# A minibinder against a YCII-related protein from Lactococcus allomyrinae

The target is a YCII-related domain-containing protein from Lactococcus allomyrinae, and the sequence used may be one domain of it.

Target sequence: MLRFCFEQDWSGLSAPDSIFERKTMITILLYTIGENVTREQIMSVFPRHKAWVDQFVDEQKIMGIGTFADPLKDGAMGLFPNMELAEEFVARDPFVKEGIVTKVKLKEWAGQFFTSIVR

The starting design is a 68-residue minibinder: MKEKLIKVLEEIWEKYGEPTTFLDYLKEFILKNPGITPSKALSEFRFGGNFYSKEFVREIERKLRELD

Structure prediction before any mutation:
């Protein structure tokens, strides 16, 4: 079964020349910051949160992470290879455990990444 | 380079009168990174920078880029 399932290929794209399946479903994590959480509260927890992120980066368990441009309004997003890794991240994230993040959404995304076009 | 990066960050934090919790984190990050560059420091700043005003962020970015 190293031959991938073409029913999930998009727009007729072939598998790459790799002999290993390279796609496709990633998990999007969406965080919402609590309405009454202050920047000082966020920054007091930030070193512990960042240590947790760094551990996931070092273990190659996370594909991307960042805040939206106005994170008090729009929160933050993380990208994970699968649901299980996203759930592991949320379960021990100091931002969740210490009440900085009050809402968590996990969504599977059948996405396609393109070459960087503009910097 | 470490001393230049820390001085820039300290000057801007003082100018804006911000609490220093995130600054202290960034200083420790810089001191622990033997190959630190302005680009690496800026990348780390961006993990928490959007919680600050746009003027603050733009000034941090501008001053760090001047050291590159």
């Amino acid at each position: 079964m190293l031959r991938f399932c073409f029913e999930q290929d998009w727009s007729g794209l072939s598998a790459p020349d790799s002999i290993f399946e390279r796609k496709t479903m990633i998990t999007i994590l969406l965080y919402t910051i609590g309405e009454n959480v202050t920047r000082e509260q966020i920054m007091s927890v930030f070193p512990r949160h960042k240590a947790w992120v760094d551990q996931f980066v070092d273990e190659q368990k996370i594909m991307g992470i960042g805040t939206f441009a106005d994170p008090l309004k729009d929160g933050a997003m993380g990208l994970f290879p699968n649901m299980e890794l996203a759930e592991e991240f949320v379960a021990r994230d100091p931002f969740v455990k210490e009440g900085i993040v009050t809402k968590v959404k996990l969504k599977e995304w059948a996405g396609q990444f393109f070459t960087s076009i503009v910097r | 380079m470490k001393e230049k990066l820390i001085k820039v960050l300290e000057e801007i934090w003082e100018k804006y009168g911000e609490p220093t919790t995130f600054l202290d984190y960034l200083k420790e990050f810089i001191l622990k990174n033997p190959g630190i560059t302005p680009s690496k420091a800026l990348s780390e700043f961006r993990f928490g920078g959007n919680f600050y005003s746009k003027e603050f962020v733009r000034e941090i970015e501008r001053k760090l880029r001047e050291l590159d």

The target's site centres on a helical stretch where nonpolar Ile42, Met43, Phe46 and Pro47 lie among charged Arg39, Glu40 and Lys50. Beside it are Thr67, on a strand, and the segment from Phe68 to Leu72.

All structures and binding outcomes here come from computation, not measurement. Each variant is built on the running best, initially the starting design, and compared with it. Replaced residues always belong to the binder, and the partners they contact belong to the target.

## 1. Positions 18 and 51

Aspartate goes in place of Glu18, a loop residue salt-bridged to Arg39, and methionine in place of Phe51, which packs from helix 3 against Arg39, Ile42, Met43, Thr67, Pro71 and Leu72. The result is a large predicted loss, and the starting design stays. No reliable complex emerges. A shorter acid and a missing ring could each contribute.

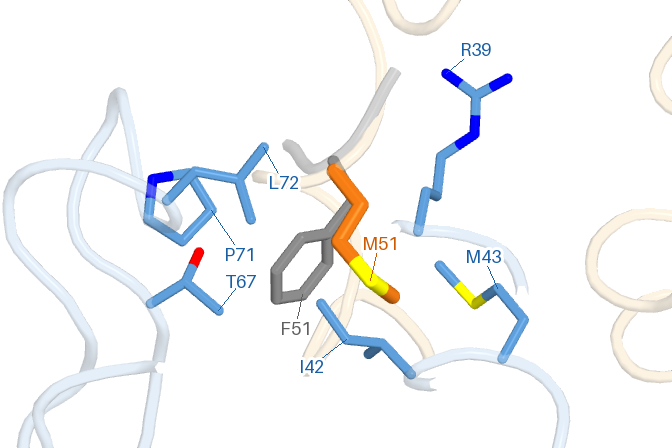
Methionine in place of Phe51, overlaid on the earlier pose near Arg39, Met43 and Pro71, with the old side chain gray, the new one orange and target residues blue. The close-ups each come from a single predicted structure, whose polar contacts are dashed; some don't hold up in repeat predictions, and the text doesn't count them.

## 2. Positions 19, 21 and 41

Lysine goes in place of Pro19, a loop residue against Glu40; serine in place of Thr21, which touches Met43 from helix 2; and valine in place of Ala41, which has no lasting target contact. A predicted gain makes this the running best. Ser21 keeps Met43 and adds a hydrogen bond to Glu40, while Lys19 rests against that same acid. Better polar complementarity is plausible, though no replacement is isolated.

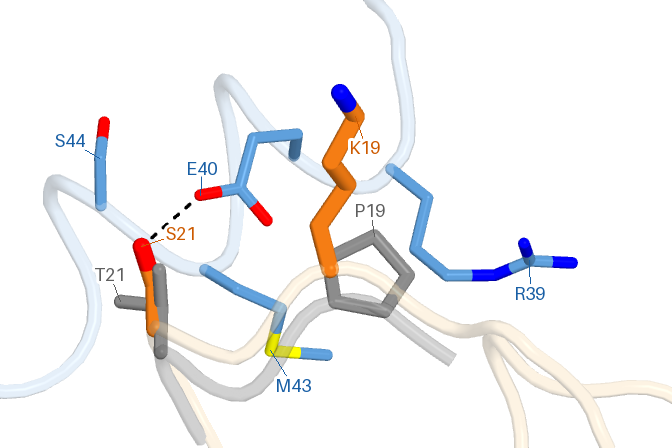
Serine in place of Thr21 and lysine in place of Pro19, with target Glu40 and Met43.

## 3. Positions 19, 48 and 51

This variant has glutamate in place of Lys19, beside Glu40; valine in place of Gly48, which grazes Met43 and Phe46 from helix 3; and tyrosine in place of Phe51, in its largely nonpolar pocket. The predicted effect is negative, so none is kept. Val48 packs against both neighbours, and Tyr51 gains Ile33 but leaves Leu72. The binder also loses Ser21's hydrogen bond and Tyr25's contact with Phe46. Repulsion from Glu40 is one possible cause.

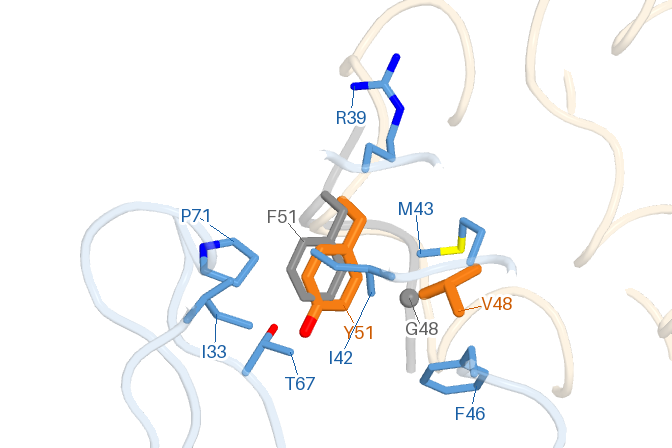
Tyrosine in place of Phe51 and valine in place of Gly48, with target Ile33, Met43 and Phe46.

## 4. Positions 19 and 50

Arginine goes in place of Lys19, next to Glu40, and phenylalanine in place of Asn50. This helix 3 asparagine hydrogen-bonds to Thr67 and the Phe68 backbone and touches Ala69 and Pro71. A large predicted loss rules the variant out, and its placement is uncertain. Arginine preserves the charge, so the likelier cause is a ring that cannot make the amide's hydrogen bonds.

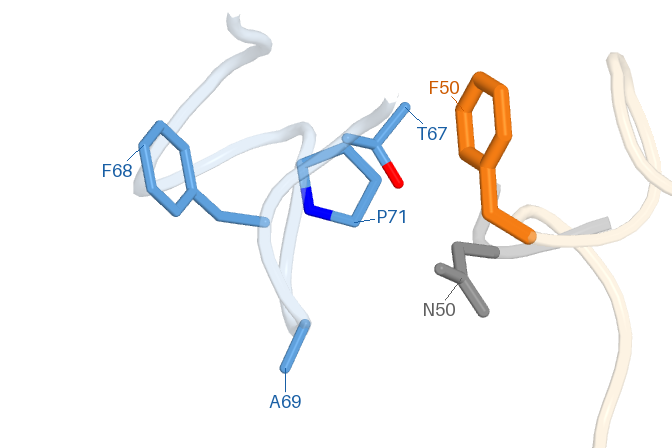
Phenylalanine in place of Asn50, with target Thr67, Phe68, Ala69 and Pro71.

## 5. Position 44

Glycine stands in place of Glu44, which forms a salt bridge from helix 3 to the target's Lys50. The predicted effect is strongly negative, and Glu44 stays. The binder finds no dependable orientation. Glycine removes the charge and may also loosen the helix.

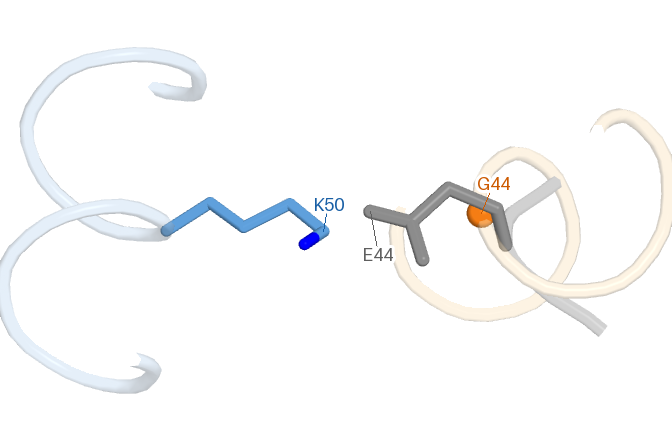
Glycine in place of Glu44, with target Lys50.

## 6. Positions 48 and 68

Methionine goes in place of Gly48, which only brushes Met43 and Phe46, and glycine in place of Asp68, the terminal residue, with no steady partner. Both are carried forward after a predicted gain. Met48 packs against Met43 and Phe46, and the binder's Phe51 regains packing with Arg39. The flexible side chain probably fills a nonpolar gap, although Gly68 may contribute.

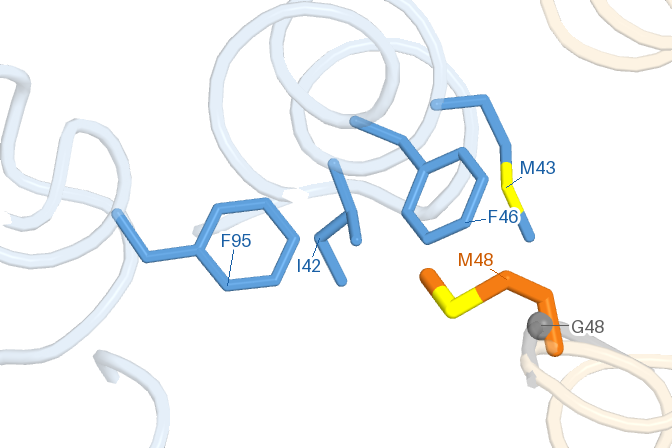
Methionine in place of Gly48, with target Ile42, Met43, Phe46 and Phe95.

## 7. Positions 47 and 48

In helix 3, glutamine goes in place of Phe47, which touches Phe46, Lys50 and Ile65, and tyrosine in place of Met48, which lies against Met43 and Phe46. The pair brings a large predicted loss and is discarded. Without a trustworthy complex, the cause is open: either removing one ring or adding another could disturb the packing.

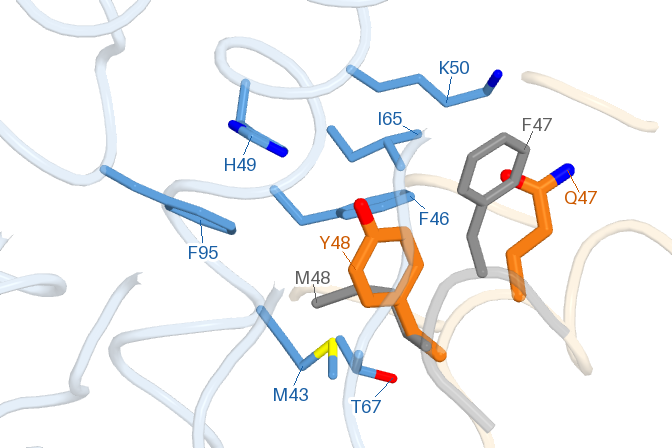
Tyrosine in place of Met48 and glutamine in place of Phe47, with target Met43, Phe46, Lys50 and Ile65.

## 8. Positions 19, 48 and 56

Proline returns in place of Lys19, by Glu40. Tyrosine goes in place of Met48, by Met43 and Phe46, and methionine in place of Phe56, a helix 4 residue without steady target contact. The predicted effect is sharply negative, and the running best stands. Again no binding mode is convincing. Tyr48, shared with variant 7, may be too bulky and rigid for the gap.

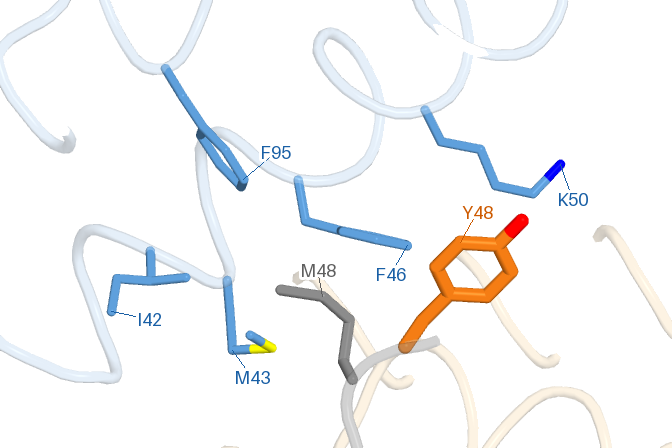
Tyrosine in place of Met48, with target Met43, Phe46 and Phe95.

## 9. Positions 21, 25 and 44

Lysine goes in place of Ser21, the hydrogen-bond partner of Glu40; tryptophan in place of Tyr25, which packs from helix 2 on Phe46, Pro47 and Lys50; and glutamine in place of Glu44, the salt-bridge partner of Lys50. With a large predicted loss, all are dropped. The complex is too uncertain to interpret, though added bulk and lost charge are both candidates.

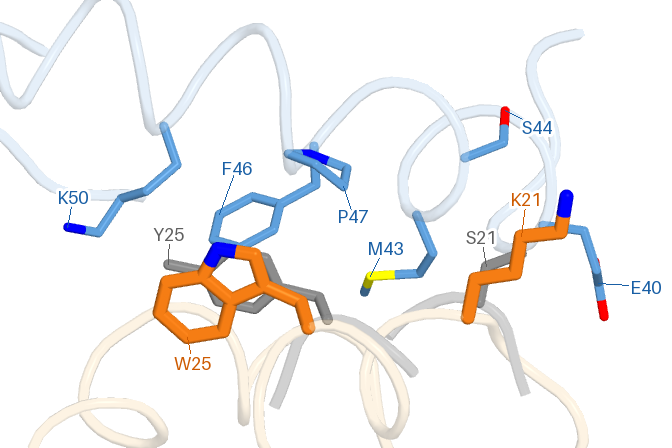
Tryptophan in place of Tyr25 and lysine in place of Ser21, with target Glu40, Phe46, Pro47 and Lys50.

## 10. Position 22

Tyrosine stands in place of Phe22, a helix 2 residue against Met43 and Phe46. This gives a predicted loss, so Phe22 remains. The contacts are unchanged and do not explain it. The hydroxyl may be poorly accommodated in nonpolar surroundings.

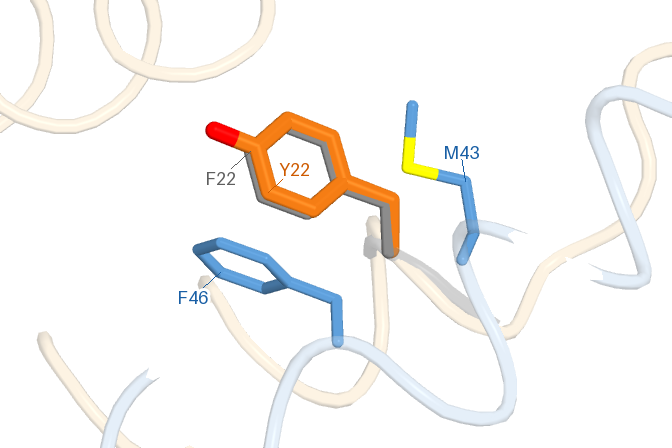
Tyrosine in place of Phe22, with target Met43 and Phe46.

## 11. Positions 19, 21 and 51

Glycine goes in place of Lys19 and tyrosine in place of Ser21, both in contact with Glu40, and methionine in place of Phe51, whose pocket now includes Ile33. The predicted effect is negative, and nothing is retained. Gly19 hardly reaches Glu40, while Tyr21 makes a backbone hydrogen bond with it. Met51 loses Ile33, Ile42 and Thr67, and the binder's Asn50 leaves Ala69. An underfilled pocket may be part of the cost.

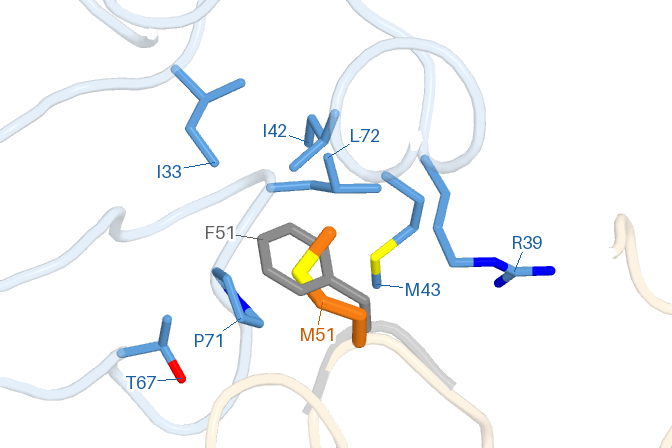
Methionine in place of Phe51, with target Ile33, Ile42, Met43 and Thr67.

## 12. Position 44

Aspartate goes in place of Glu44, the acid paired with the target's Lys50. A predicted loss leaves glutamate in position. Asp44 has no stable partner, and the binder also loses Phe47's contact with Lys50 and Asn50's bond to the Phe68 backbone. The charge is the same, so reach appears to matter.

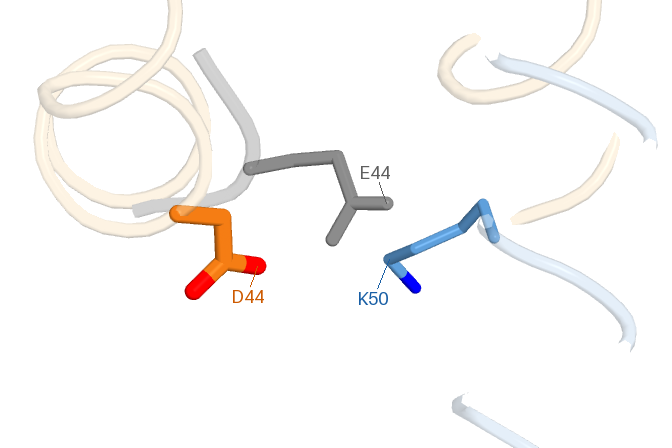
Aspartate in place of Glu44, with target Lys50.

## 13. Positions 25 and 51

This variant has tryptophan in place of Tyr25, against Phe46, Pro47 and Lys50, and isoleucine in place of the pocket residue Phe51. It is set aside after a large predicted loss. Trp25 keeps its partners, but Ile51 touches only Arg39, Met43 and Pro71 and lacks the earlier backbone hydrogen bond to Arg39. The binder's Tyr52 also leaves Met43. Poor pocket filling seems likely, though tryptophan is not cleared.

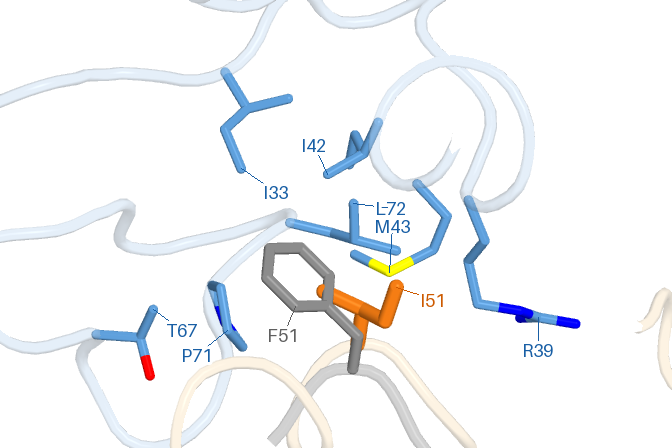
Isoleucine in place of Phe51, with target Ile33, Arg39, Met43 and Pro71.

## 14. Position 19

Glutamate alone goes in place of Lys19, beside Glu40. The predicted effect is negative, and lysine stays. Glu19 still touches Glu40, but Ser21's hydrogen bond disappears, as in variant 3. Neighbouring acids probably repel and unsettle that bond.

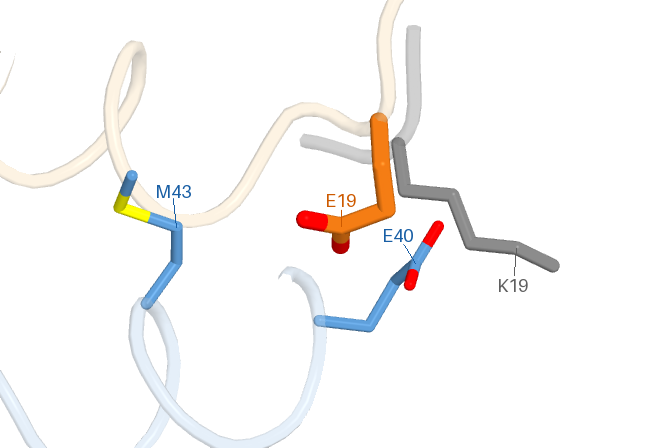
Glutamate in place of Lys19, with target Glu40 and Met43.

## 15. Position 25

Glutamine stands in place of Tyr25, which covers Phe46, Pro47 and Lys50. The predicted loss is large, and tyrosine is kept. Gln25 hydrogen-bonds to the Met43 backbone and touches Pro47 but gives up Phe46 and Lys50, while the binder's Ser21 loses Met43. The new bond apparently cannot make up for the ring's broad packing.

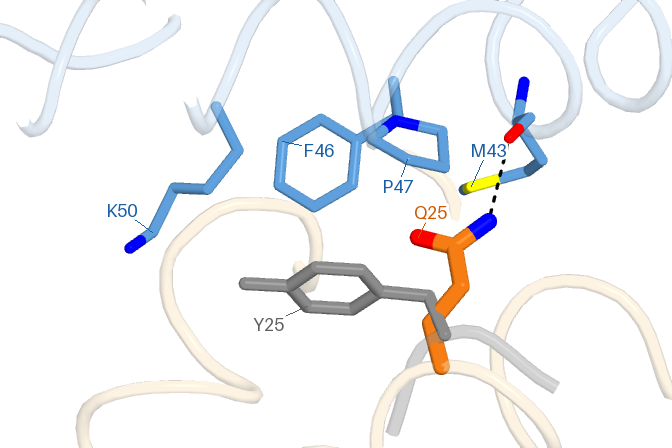
Glutamine in place of Tyr25, with target Met43, Phe46, Pro47 and Lys50.

## 16. Position 47

Glutamine alone goes in place of Phe47, which touches Phe46, Lys50 and Ile65. A predicted gain makes it the running best. Gln47 retains only Lys50, so added contact is not the explanation. A polar side chain may simply suit the lysine's surroundings. The result also implicates Tyr48, alone or combined with glutamine, in variant 7.

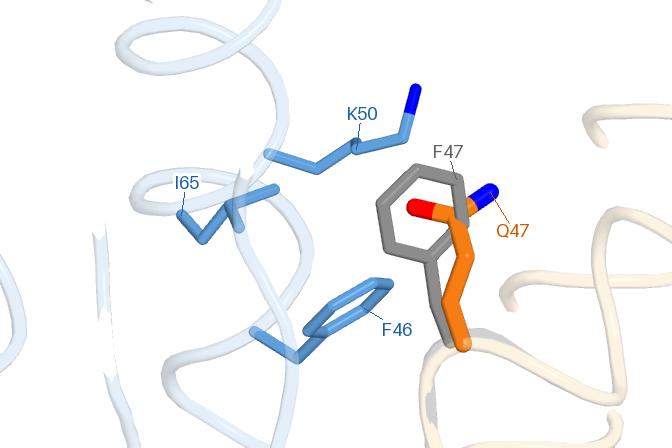
Glutamine in place of Phe47, with target Phe46, Lys50 and Ile65.

## The final design

Variant 16 is the overall best: MKEKLIKVLEEIWEKYGEKTSFLDYLKEFILKNPGITPSKVLSEFRQMGNFYSKEFVREIERKLRELG

It carries Lys19, Ser21, Val41, Gln47, Met48 and Gly68. Its predicted gain over the start is large, and its interface is modelled with confidence.

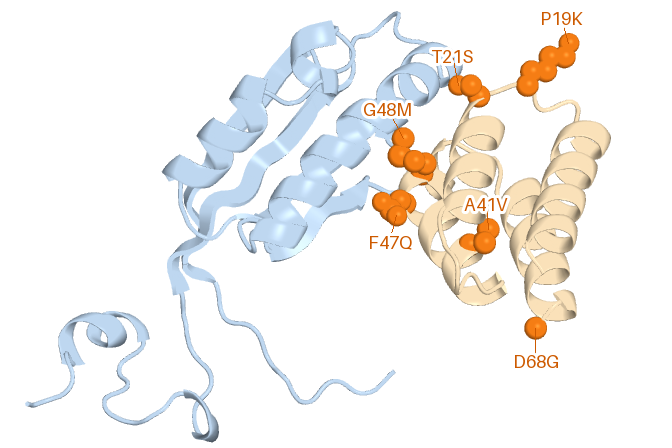
The final complex, with the target pale blue, the binder pale orange and side chains that differ from the start as orange spheres.

## What this target wants

The predictions favor nonpolar packing around the target's Met43 and Phe46, supplied by the binder's Phe22, Tyr25 and flexible Met48, with Phe51 filling the pocket between Ile33, Ile42 and Pro71. Around this core they favor well-placed polar groups on the binder: Ser21 toward Glu40, and a full-length Glu44 with Gln47 beside it toward Lys50. Glu18 at Arg39 and Asn50 at Thr67 and Phe68 persist throughout the retained designs, though neither is tested alone.

Single replacements argue against glutamate at binder position 19, tyrosine at 22, glutamine at 25, and aspartate or glycine at 44. Combined replacements suggest, less firmly, avoiding tryptophan at 25, tyrosine at 48, phenylalanine at 50, and methionine, isoleucine or tyrosine at 51.